# Fitting a nanobody to a bacterial glutaredoxin

The target, a bacterial glutaredoxin, posed a problem of mixed chemistry. Its binding site ran across helices, a strand and loops, with aromatic and aliphatic side chains lying among charged ones. A nanobody covering such a surface has to bury the nonpolar patches while compensating polar groups for the water they lose. Every structure and binding outcome described here was predicted by computation, and none was measured.

Target sequence: MDVNERIKAVLAEHPIVLFMKGTPQVPMCGFSARAALALTEAGATFHAVNVLADPEIRAALPHYANWPTFPQLFIQGELIGGCDIVEDLKASGELARMARDVAGESHV

Starting nanobody sequence: QLQLVESGGGLVQAGGSLRLSCTASGRADAMGWFRQGPGKEREFVALINWANGRTYYADSVKGRFTISRDNAKNTLYLQMNSLKSEDTAVYYCAAYVPNLVDGSTRSYWGKGTRVTVSS

Structure prediction before any mutation:
């Protein structure tokens, strides 16, 4: 399967996806650790993709999303942004609201 | 270092309208508005993703506020209609820029513009 199709498939299967270096349990980058923690503390259910374990996704995702760094948070298939956006949304309470809205709807 | 300059704040009657602007000195990959009312924590207002144009709004402003952009001028707007006293706050422009050298994503903030809604 083409790497772009693999990215689309992951985004279609999971309403909230975090592409990160490492896993939420064993983060390998401080920015990835901060984003994963923010999602966890906001009560979000999310799917993590460890790009260190998937070099094709790591290489392709910056062009696919037009966002050059990791982590990258997607909600309902749309790029939200990286670590600082995720943390600012968490601090304001909006990340929790976005997560609740997604949980109450199918894939919209 | 990205610089953000807000303008358009002021005193307005309840039910009125106001348009805020934020001009960036360079390109950002996402921009948004946050606000801090008296005695409150800073809260999210609206966000626009520069790459795909998708917008997100806090529930408290949906249907009343519209975020937009002018790519040619690197300028972010917030059109605020049907203003209420609870919209009284300092409104901050935020911009998010990935740093290709160190892999970080940096947030930049303006100094804020004050909006006062009188009843």
């Amino acid at each position: 399967m083409d790497v772009n199709e693999r990215i689309k498939a992951v985004l279609a299967e999971h309403p909230i996806v975090l592409f990160m270096k490492g896993t939420p349990q064993v983060p390998m980058c401080g920015f990835s650790a901060r984003a994963a923690l923010a999602l966890t503390e906001a009560g979000a259910t999310f799917h993590a993709v460890n790009v260190l374990a998937d070099p094709e996704i790591r290489a392709a995702l910056p062009h696919y999303a037009n966002w050059p760094t990791f982590p990258q948070l997607f909600i309902q298939g749309e790029l939200i942004g990286g670590c600082d956006i995720v943390e600012d949304l968490k601090a304001s309470g909006e990340l929790a609201r976005m997560a609740r809205d997604v949980a109450g709807e199918s894939h919209v | 270092q990205l610089q953000l300059v807000e303008s358009g704040g002021g005193l307005v009657q309840a039910g009125g309208s106001l348009r805020l602007s934020c001009t960036a000195s360079g390109r950002a990959d996402a921009m948004g508005w946050f606000r801090q009312g008296p005695g409150k924590e800073r809260e999210f207002v609206a966000l626009i993703n520069w790459a795909n144009g998708r917008t997100y709004y806090a529930d408290s402003v949906k249907g009343r506020f519209t975020i937009s952009r002018d790519n040619a001028k690197n300028t972010l707007y917030l059109q605020m209609n049907s203003l209420k006293s609870e919209d009284t706050a300092v409104y901050y422009c935020a911009a998010y820029v990935p740093n290709l050298v160190d892999g970080s994503t940096r947030s930049y903030w303006g100094k804020g513009t004050r909006v006062t809604v009188s009843s």

Residues are numbered sequentially along each chain, not by an antibody scheme. All substitutions were in the binder. Each design was made from, and compared with, the best one so far, called the reference, which at first was the starting nanobody.

## 1. Arg54→Leu/Tyr96→Pro/Arg106→His

This design was predicted to bind far more weakly than the reference. Binder Arg54 had rested against target Glu78, and binder Arg106 had grazed target Asp84. Binder Tyr96 had covered target Asp84, Ile85 and Asp88, hydrogen-bonding to the last. The variant could not be placed reliably on the target, so its contacts were unknown. Replacing a well-connected ring with proline, which also restricts the backbone, was a plausible cause, although the three effects could not be separated.

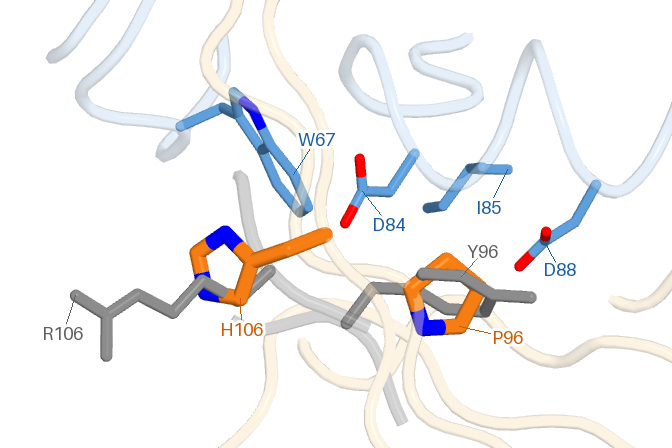
Tyr96→Pro and Arg106→His are overlaid on the reference pose, with old side chains gray, new ones orange, and target Trp67, Asp84, Ile85 and Asp88 blue. These views use one predicted model apiece and draw its polar contacts as dashes; only those that persist from model to model count as bonds in the text.

## 2. Asn49→Leu/Leu100→Pro

With this pair, the nanobody was predicted to bind far more tightly, and it became the reference. Binder Asn49 had hardly reached target Leu79, whereas leucine packed against it. At binder position 100, proline kept leucine's contact with target Pro68. Elsewhere, a hydrogen bond from binder Ser107 to target Asp84 was lost. A better nonpolar match at position 49 or a stiffer loop at position 100 could have explained the gain, but neither substitution was tested alone.

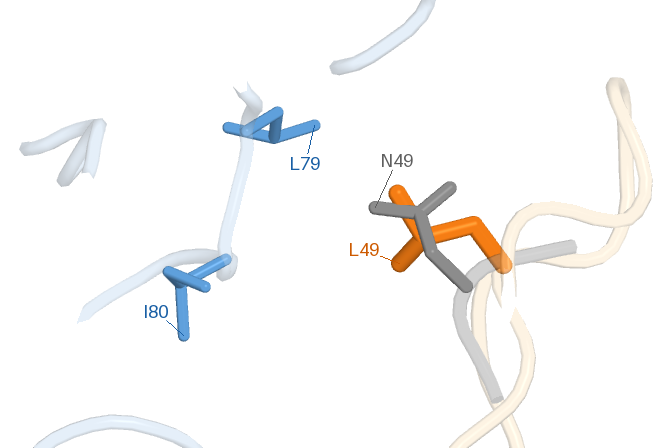
Asn49→Leu is shown beside target Leu79 and Ile80.

## 3. Gly103→Asp

Predicted binding was tighter, and the aspartate was carried forward. Glycine had only brushed target Phe31, Thr69 and Phe70. Aspartate settled against all three, formed a salt bridge with target Lys21 and hydrogen-bonded to the backbone of target Phe70. The short acid apparently filled unused space while finding both a countercharge and a hydrogen-bond donor, which would offset the cost of taking a carboxylate out of water.

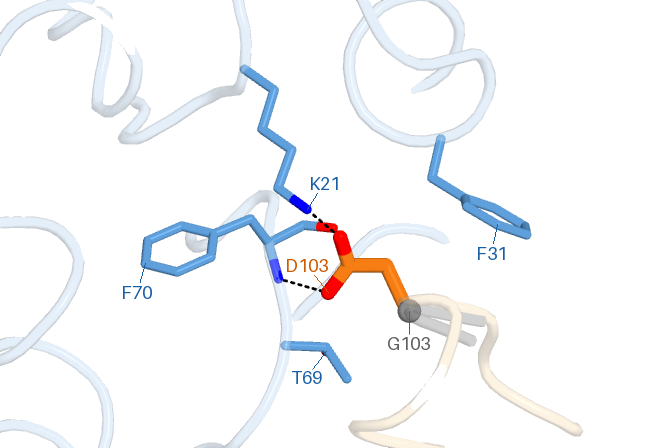
Gly103→Asp is shown among target Lys21, Phe31, Thr69 and Phe70.

## 4. Tyr56→Ala

The alanine variant was predicted to bind far more weakly. Binder Tyr56 had lain along the target's strand, touching Glu78 and Ile80 and hydrogen-bonding to the backbone of Leu79. Alanine made no consistent contact with the target. This suggested that position 56 needed enough length to reach the strand.

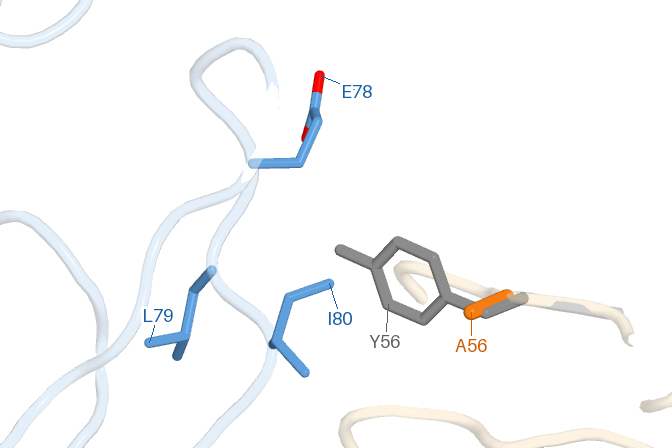
Tyr56→Ala appears with target Glu78, Leu79 and Ile80.

## 5. Ser104→Met

Methionine here gave weaker predicted binding, so serine stayed. Both side chains packed against target Phe31, and binder Ser107 even regained its hydrogen bond to target Asp84. The contacts did not explain the decline. Placing a more hydrophobic residue beside an aromatic ring was not enough to improve the prediction.

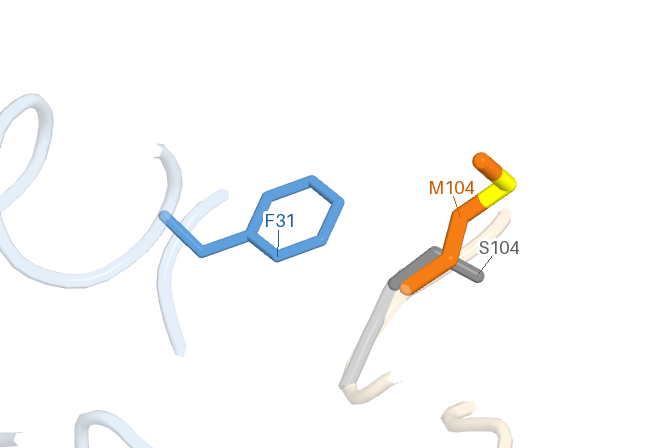
Ser104→Met is drawn next to target Phe31.

## 6. Asp103→Ser

This design was predicted to bind more weakly. Serine hydrogen-bonded to target Lys21, but gave up aspartate's salt bridge, its packing against target Phe31, Thr69 and Phe70, and its bond to the Phe70 backbone. A small neutral hydroxyl seemed able to do only part of the carboxylate's work.

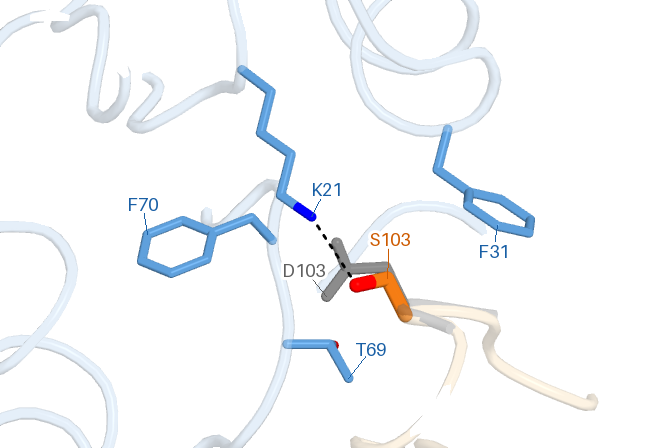
Asp103→Ser is shown with target Lys21, Phe31, Thr69 and Phe70.

## 7. Ala30→Phe/Pro98→Trp/Thr105→Lys

Together, these substitutions made predicted binding far weaker. In the reference, binder Ala30 touched target Trp67, binder Pro98 lay against the target loop of Trp67, Pro68 and Thr69, and binder Thr105 met target Asp84. No dependable model of the new complex emerged. All three replacements were larger, so crowding was a reasonable guess, but no single one could be blamed.

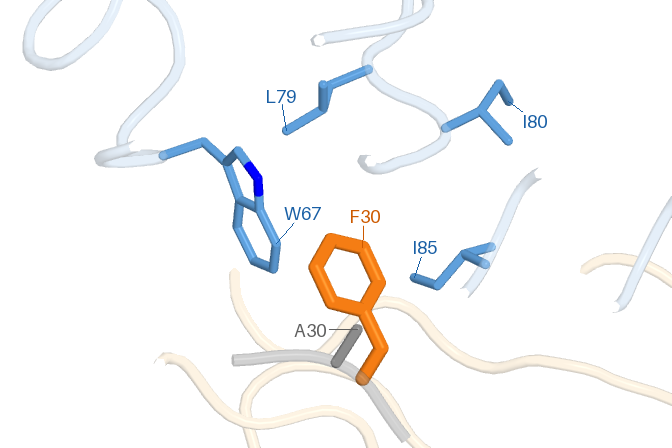
Ala30→Phe is shown with target Trp67, Leu79, Ile80 and Ile85.

## 8. Ser107→Phe

The nanobody was predicted to bind far more weakly with phenylalanine here. The new residue still touched target Asp84, but the hydrogen bond from the binder's backbone to that residue disappeared.

Contacts also shifted further away. Binder Phe34 lost target Asp88 and Ser92, and binder Phe44 exchanged target Leu89 for Ser92. Binder Leu49 and Arg54 picked up target Trp67 and Ile80, respectively. The bulky ring probably displaced the nanobody along the target helix, at a cost the new contacts did not repay.

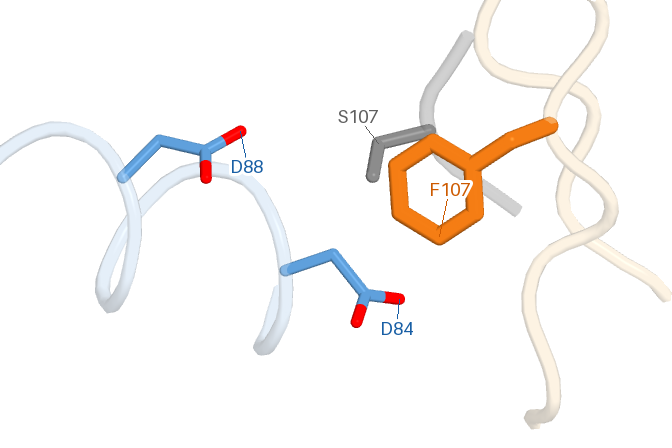
Ser107→Phe appears beside target Asp84 and Asp88.

## 9. Tyr56→Val/Pro100→Thr/Thr105→Arg

This combination was predicted to bind far more weakly. Binder Tyr56 had engaged the target strand, while binder Pro100 and Thr105 had touched target Pro68 and Asp84, respectively. The variant's position on the target was too uncertain to assign contacts. Valine's short reach recalled design 4, though a looser loop or the added positive charge might also have contributed.

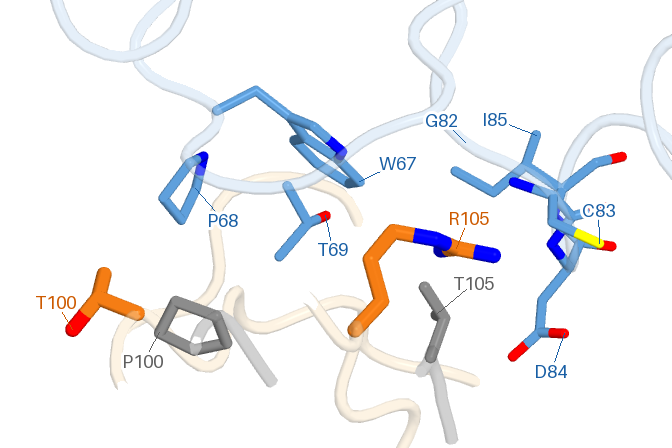
Thr105→Arg and Pro100→Thr are shown with target Trp67 to Thr69 and Gly82 to Ile85.

## 10. Tyr96→Trp/Asp103→Tyr

The prediction for this pair was far weaker binding. Binder Trp96 kept tyrosine's contacts with target Asp84 and Ile85 and a hydrogen bond to target Asp88, but no longer packed against Asp88. Binder Tyr103 merely skimmed target Phe31, with none of aspartate's polar bonds, and binder Pro100 came away from target Pro68. More was visibly lost at position 103, but that did not establish that tryptophan was harmless.

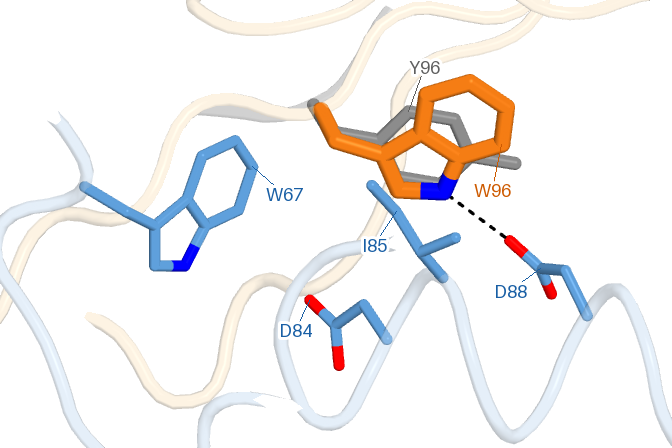
Tyr96→Trp is drawn with target Trp67, Asp84, Ile85 and Asp88.

## 11. Asp103→Gly/Arg106→Gln

This variant was predicted to bind more weakly. At binder position 106, glutamine made the same marginal contact with target Asp84 as arginine. Binder Gly103 lost the salt bridge to target Lys21 and the bond to the target's Phe70 backbone, leaving only faint contacts nearby. Because this reversed the substitution in design 3, the missing aspartate was the likelier cause.

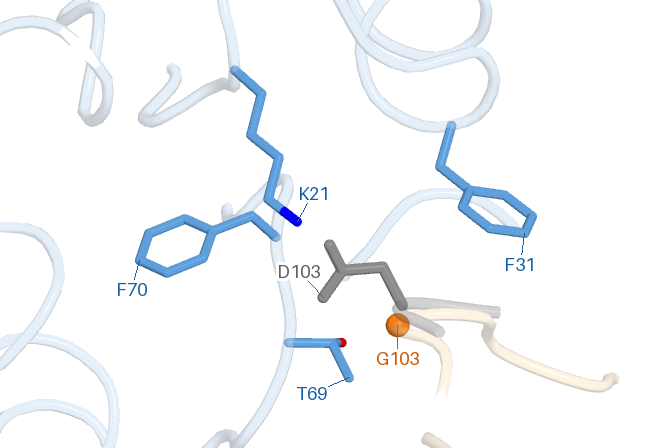
Asp103→Gly appears among target Lys21, Phe31, Thr69 and Phe70.

## 12. Ala30→Val/Ser104→Gly

Binding was predicted to be far weaker. Binder Ala30 and Ser104 had each leaned on an aromatic residue of the target, Trp67 and Phe31 respectively, and the variant had no trustworthy docked arrangement. Valine may have crowded position 30, as phenylalanine may have in design 7, or glycine may have removed a contact and loosened its loop. The pair could not distinguish these explanations.

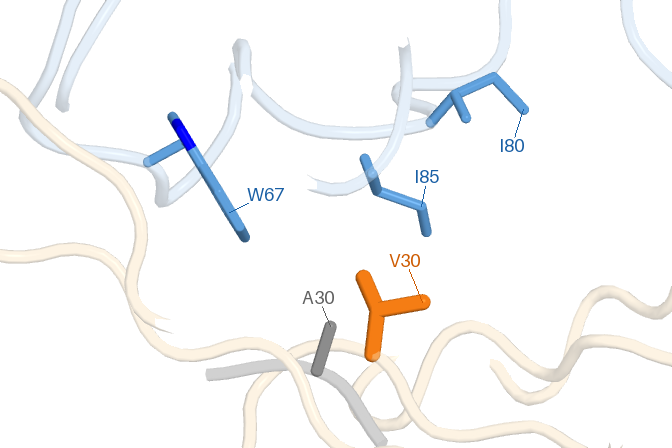
Ala30→Val is shown with target Trp67, Ile80 and Ile85.

## 13. Pro100→Met/Asp103→His

With these substitutions, the nanobody was predicted to bind far more weakly. Methionine preserved proline's contact with target Pro68. Histidine only grazed target Lys21, Phe31, Thr69 and Phe70, making neither the salt bridge nor the backbone hydrogen bond. Like tyrosine, it seemed a poor replacement for a compact anion, although losing proline's rigidity could have added to the decline.

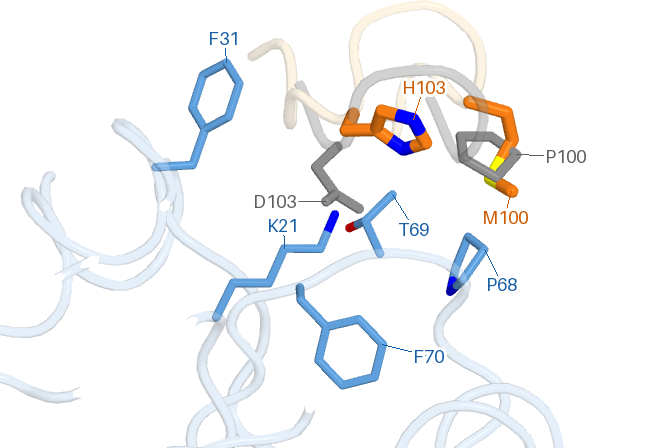
Asp103→His and Pro100→Met are drawn with target Lys21, Phe31, Pro68, Thr69 and Phe70.

## 14. Thr105→Glu

The glutamate variant was predicted to bind more tightly and became the reference. Threonine had simply rested against target Asp84. Glutamate packed against target Gly82 and Asp84 and hydrogen-bonded to the backbone of target Cys83, Asp84 and Ile85. Binder Ser107 also recovered its hydrogen bond to target Asp84.

Judged by side-chain charge alone, an acid so close to target Asp84 looked unfavorable. However, Cys83 to Ile85 lay at the start of a target helix, where backbone NH groups typically lack partners and can cradle an anion. Those bonds presumably outweighed the repulsion.

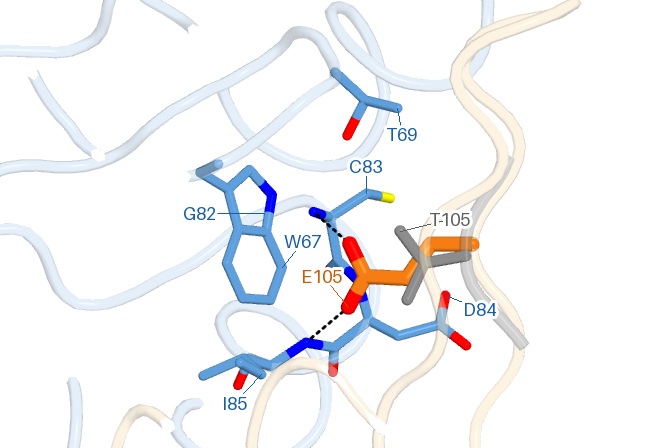
Thr105→Glu is shown with target Trp67, Thr69 and Gly82 to Ile85.

## 15. Tyr96→Ser

Serine at this position gave far weaker predicted binding. Tyrosine had spanned Asp84, Ile85 and Asp88 on the target helix and hydrogen-bonded to Asp88, and without it the complex could not be modelled with confidence. This single substitution isolated a position that designs 1 and 10 had changed alongside others. A hydroxyl alone appeared insufficient, probably because the ring supplied both packing surface and reach.

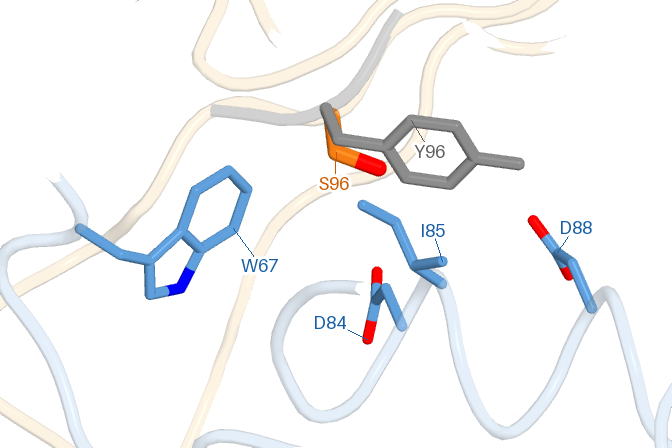
Tyr96→Ser is overlaid on the reference pose with target Trp67, Asp84, Ile85 and Asp88.

## 16. Pro98→Arg

This design was predicted to bind far more weakly. Arginine touched target Trp67, Pro68 and Thr69, just as proline had, and the losses appeared elsewhere. Binder Ala51 left target Asn66, binder Glu105 lost its bond to the backbone of target Ile85, and binder Ser107 lost a hydrogen bond to target Asp84. Accommodating a long, charged side chain may have pushed these other contacts out of alignment.

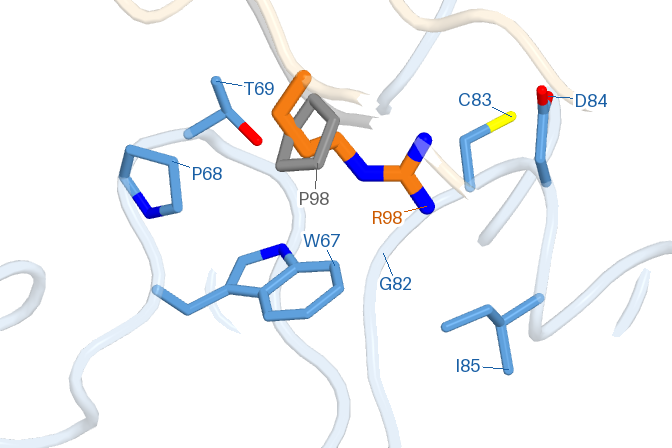
Pro98→Arg appears with target Trp67 to Thr69 and Gly82 to Ile85.

## 17. Ala28→Thr/Tyr56→Arg/Pro98→Ala

This combination was predicted to bind more tightly, and all three substitutions were kept. Binder position 28 made no persistent target contact before or after. Binder Arg56 gave up tyrosine's contact with target Glu78 and its bond to the target's Leu79 backbone, but retained target Ile80 and reached target Met98. Binder Ala98 kept proline's contacts with target Trp67, Pro68 and Thr69, and binder Leu47 gained one with target Ile85.

No substitution could take the credit alone. The result was nevertheless consistent with position 56 needing length more than an aromatic ring, and position 98 needing compactness more than proline itself.

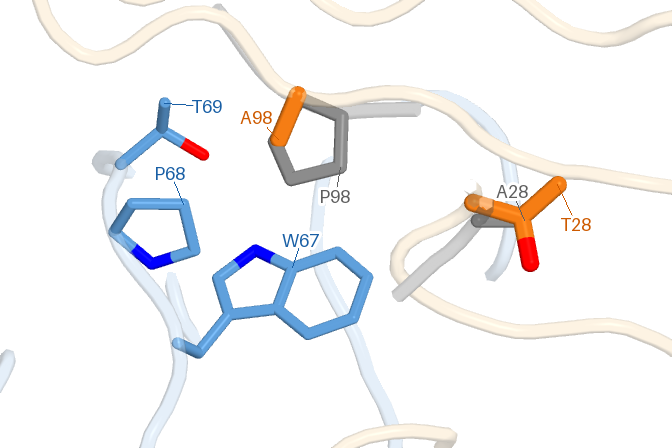
Pro98→Ala and Ala28→Thr are shown with target Trp67, Pro68 and Thr69.

## The resulting nanobody

Design 17 ranked best overall and was predicted to bind far more tightly than the starting nanobody. It carried Ala28→Thr/Asn49→Leu/Tyr56→Arg/Pro98→Ala/Leu100→Pro/Gly103→Asp/Thr105→Glu.

Final sequence: QLQLVESGGGLVQAGGSLRLSCTASGRTDAMGWFRQGPGKEREFVALILWANGRTRYADSVKGRFTISRDNAKNTLYLQMNSLKSEDTAVYYCAAYVANPVDDSERSYWGKGTRVTVSS

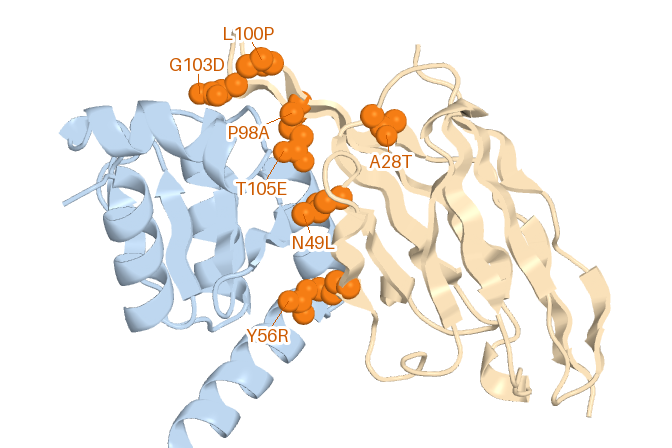
The whole final complex is shown with the target pale blue, the binder pale orange, and side chains that differ from the start as orange spheres.

## What this target wants from a binder

The predictions favored two well-placed acids on the binder, each supported by a single substitution. Asp103 paired with target Lys21 and the backbone of target Phe70, while Glu105 capped the target helix beginning at Cys83. They also favored binder Tyr96 along that helix, a long side chain at position 56 reaching target Ile80, and serines at positions 104 and 107, against target Phe31 and Asp84.

With less certainty, since much of the evidence came from combined substitutions, they favored compact residues at binder positions 30 and 98 beside target Trp67, leucine at 49 against target Leu79, and proline at 100 against target Pro68. Binder Phe34 and Phe44 added packing, and binder Asp59 formed a salt bridge with target Arg97, but these positions were never varied.

The predictions disfavored removing the binder's acid at 103, cutting back the side chain at 56 or 96, and adding bulk at 98, 104 or 107. At 98 and 107, a larger residue kept its local packing while contacts elsewhere were lost, so a substitution was best judged across the whole interface.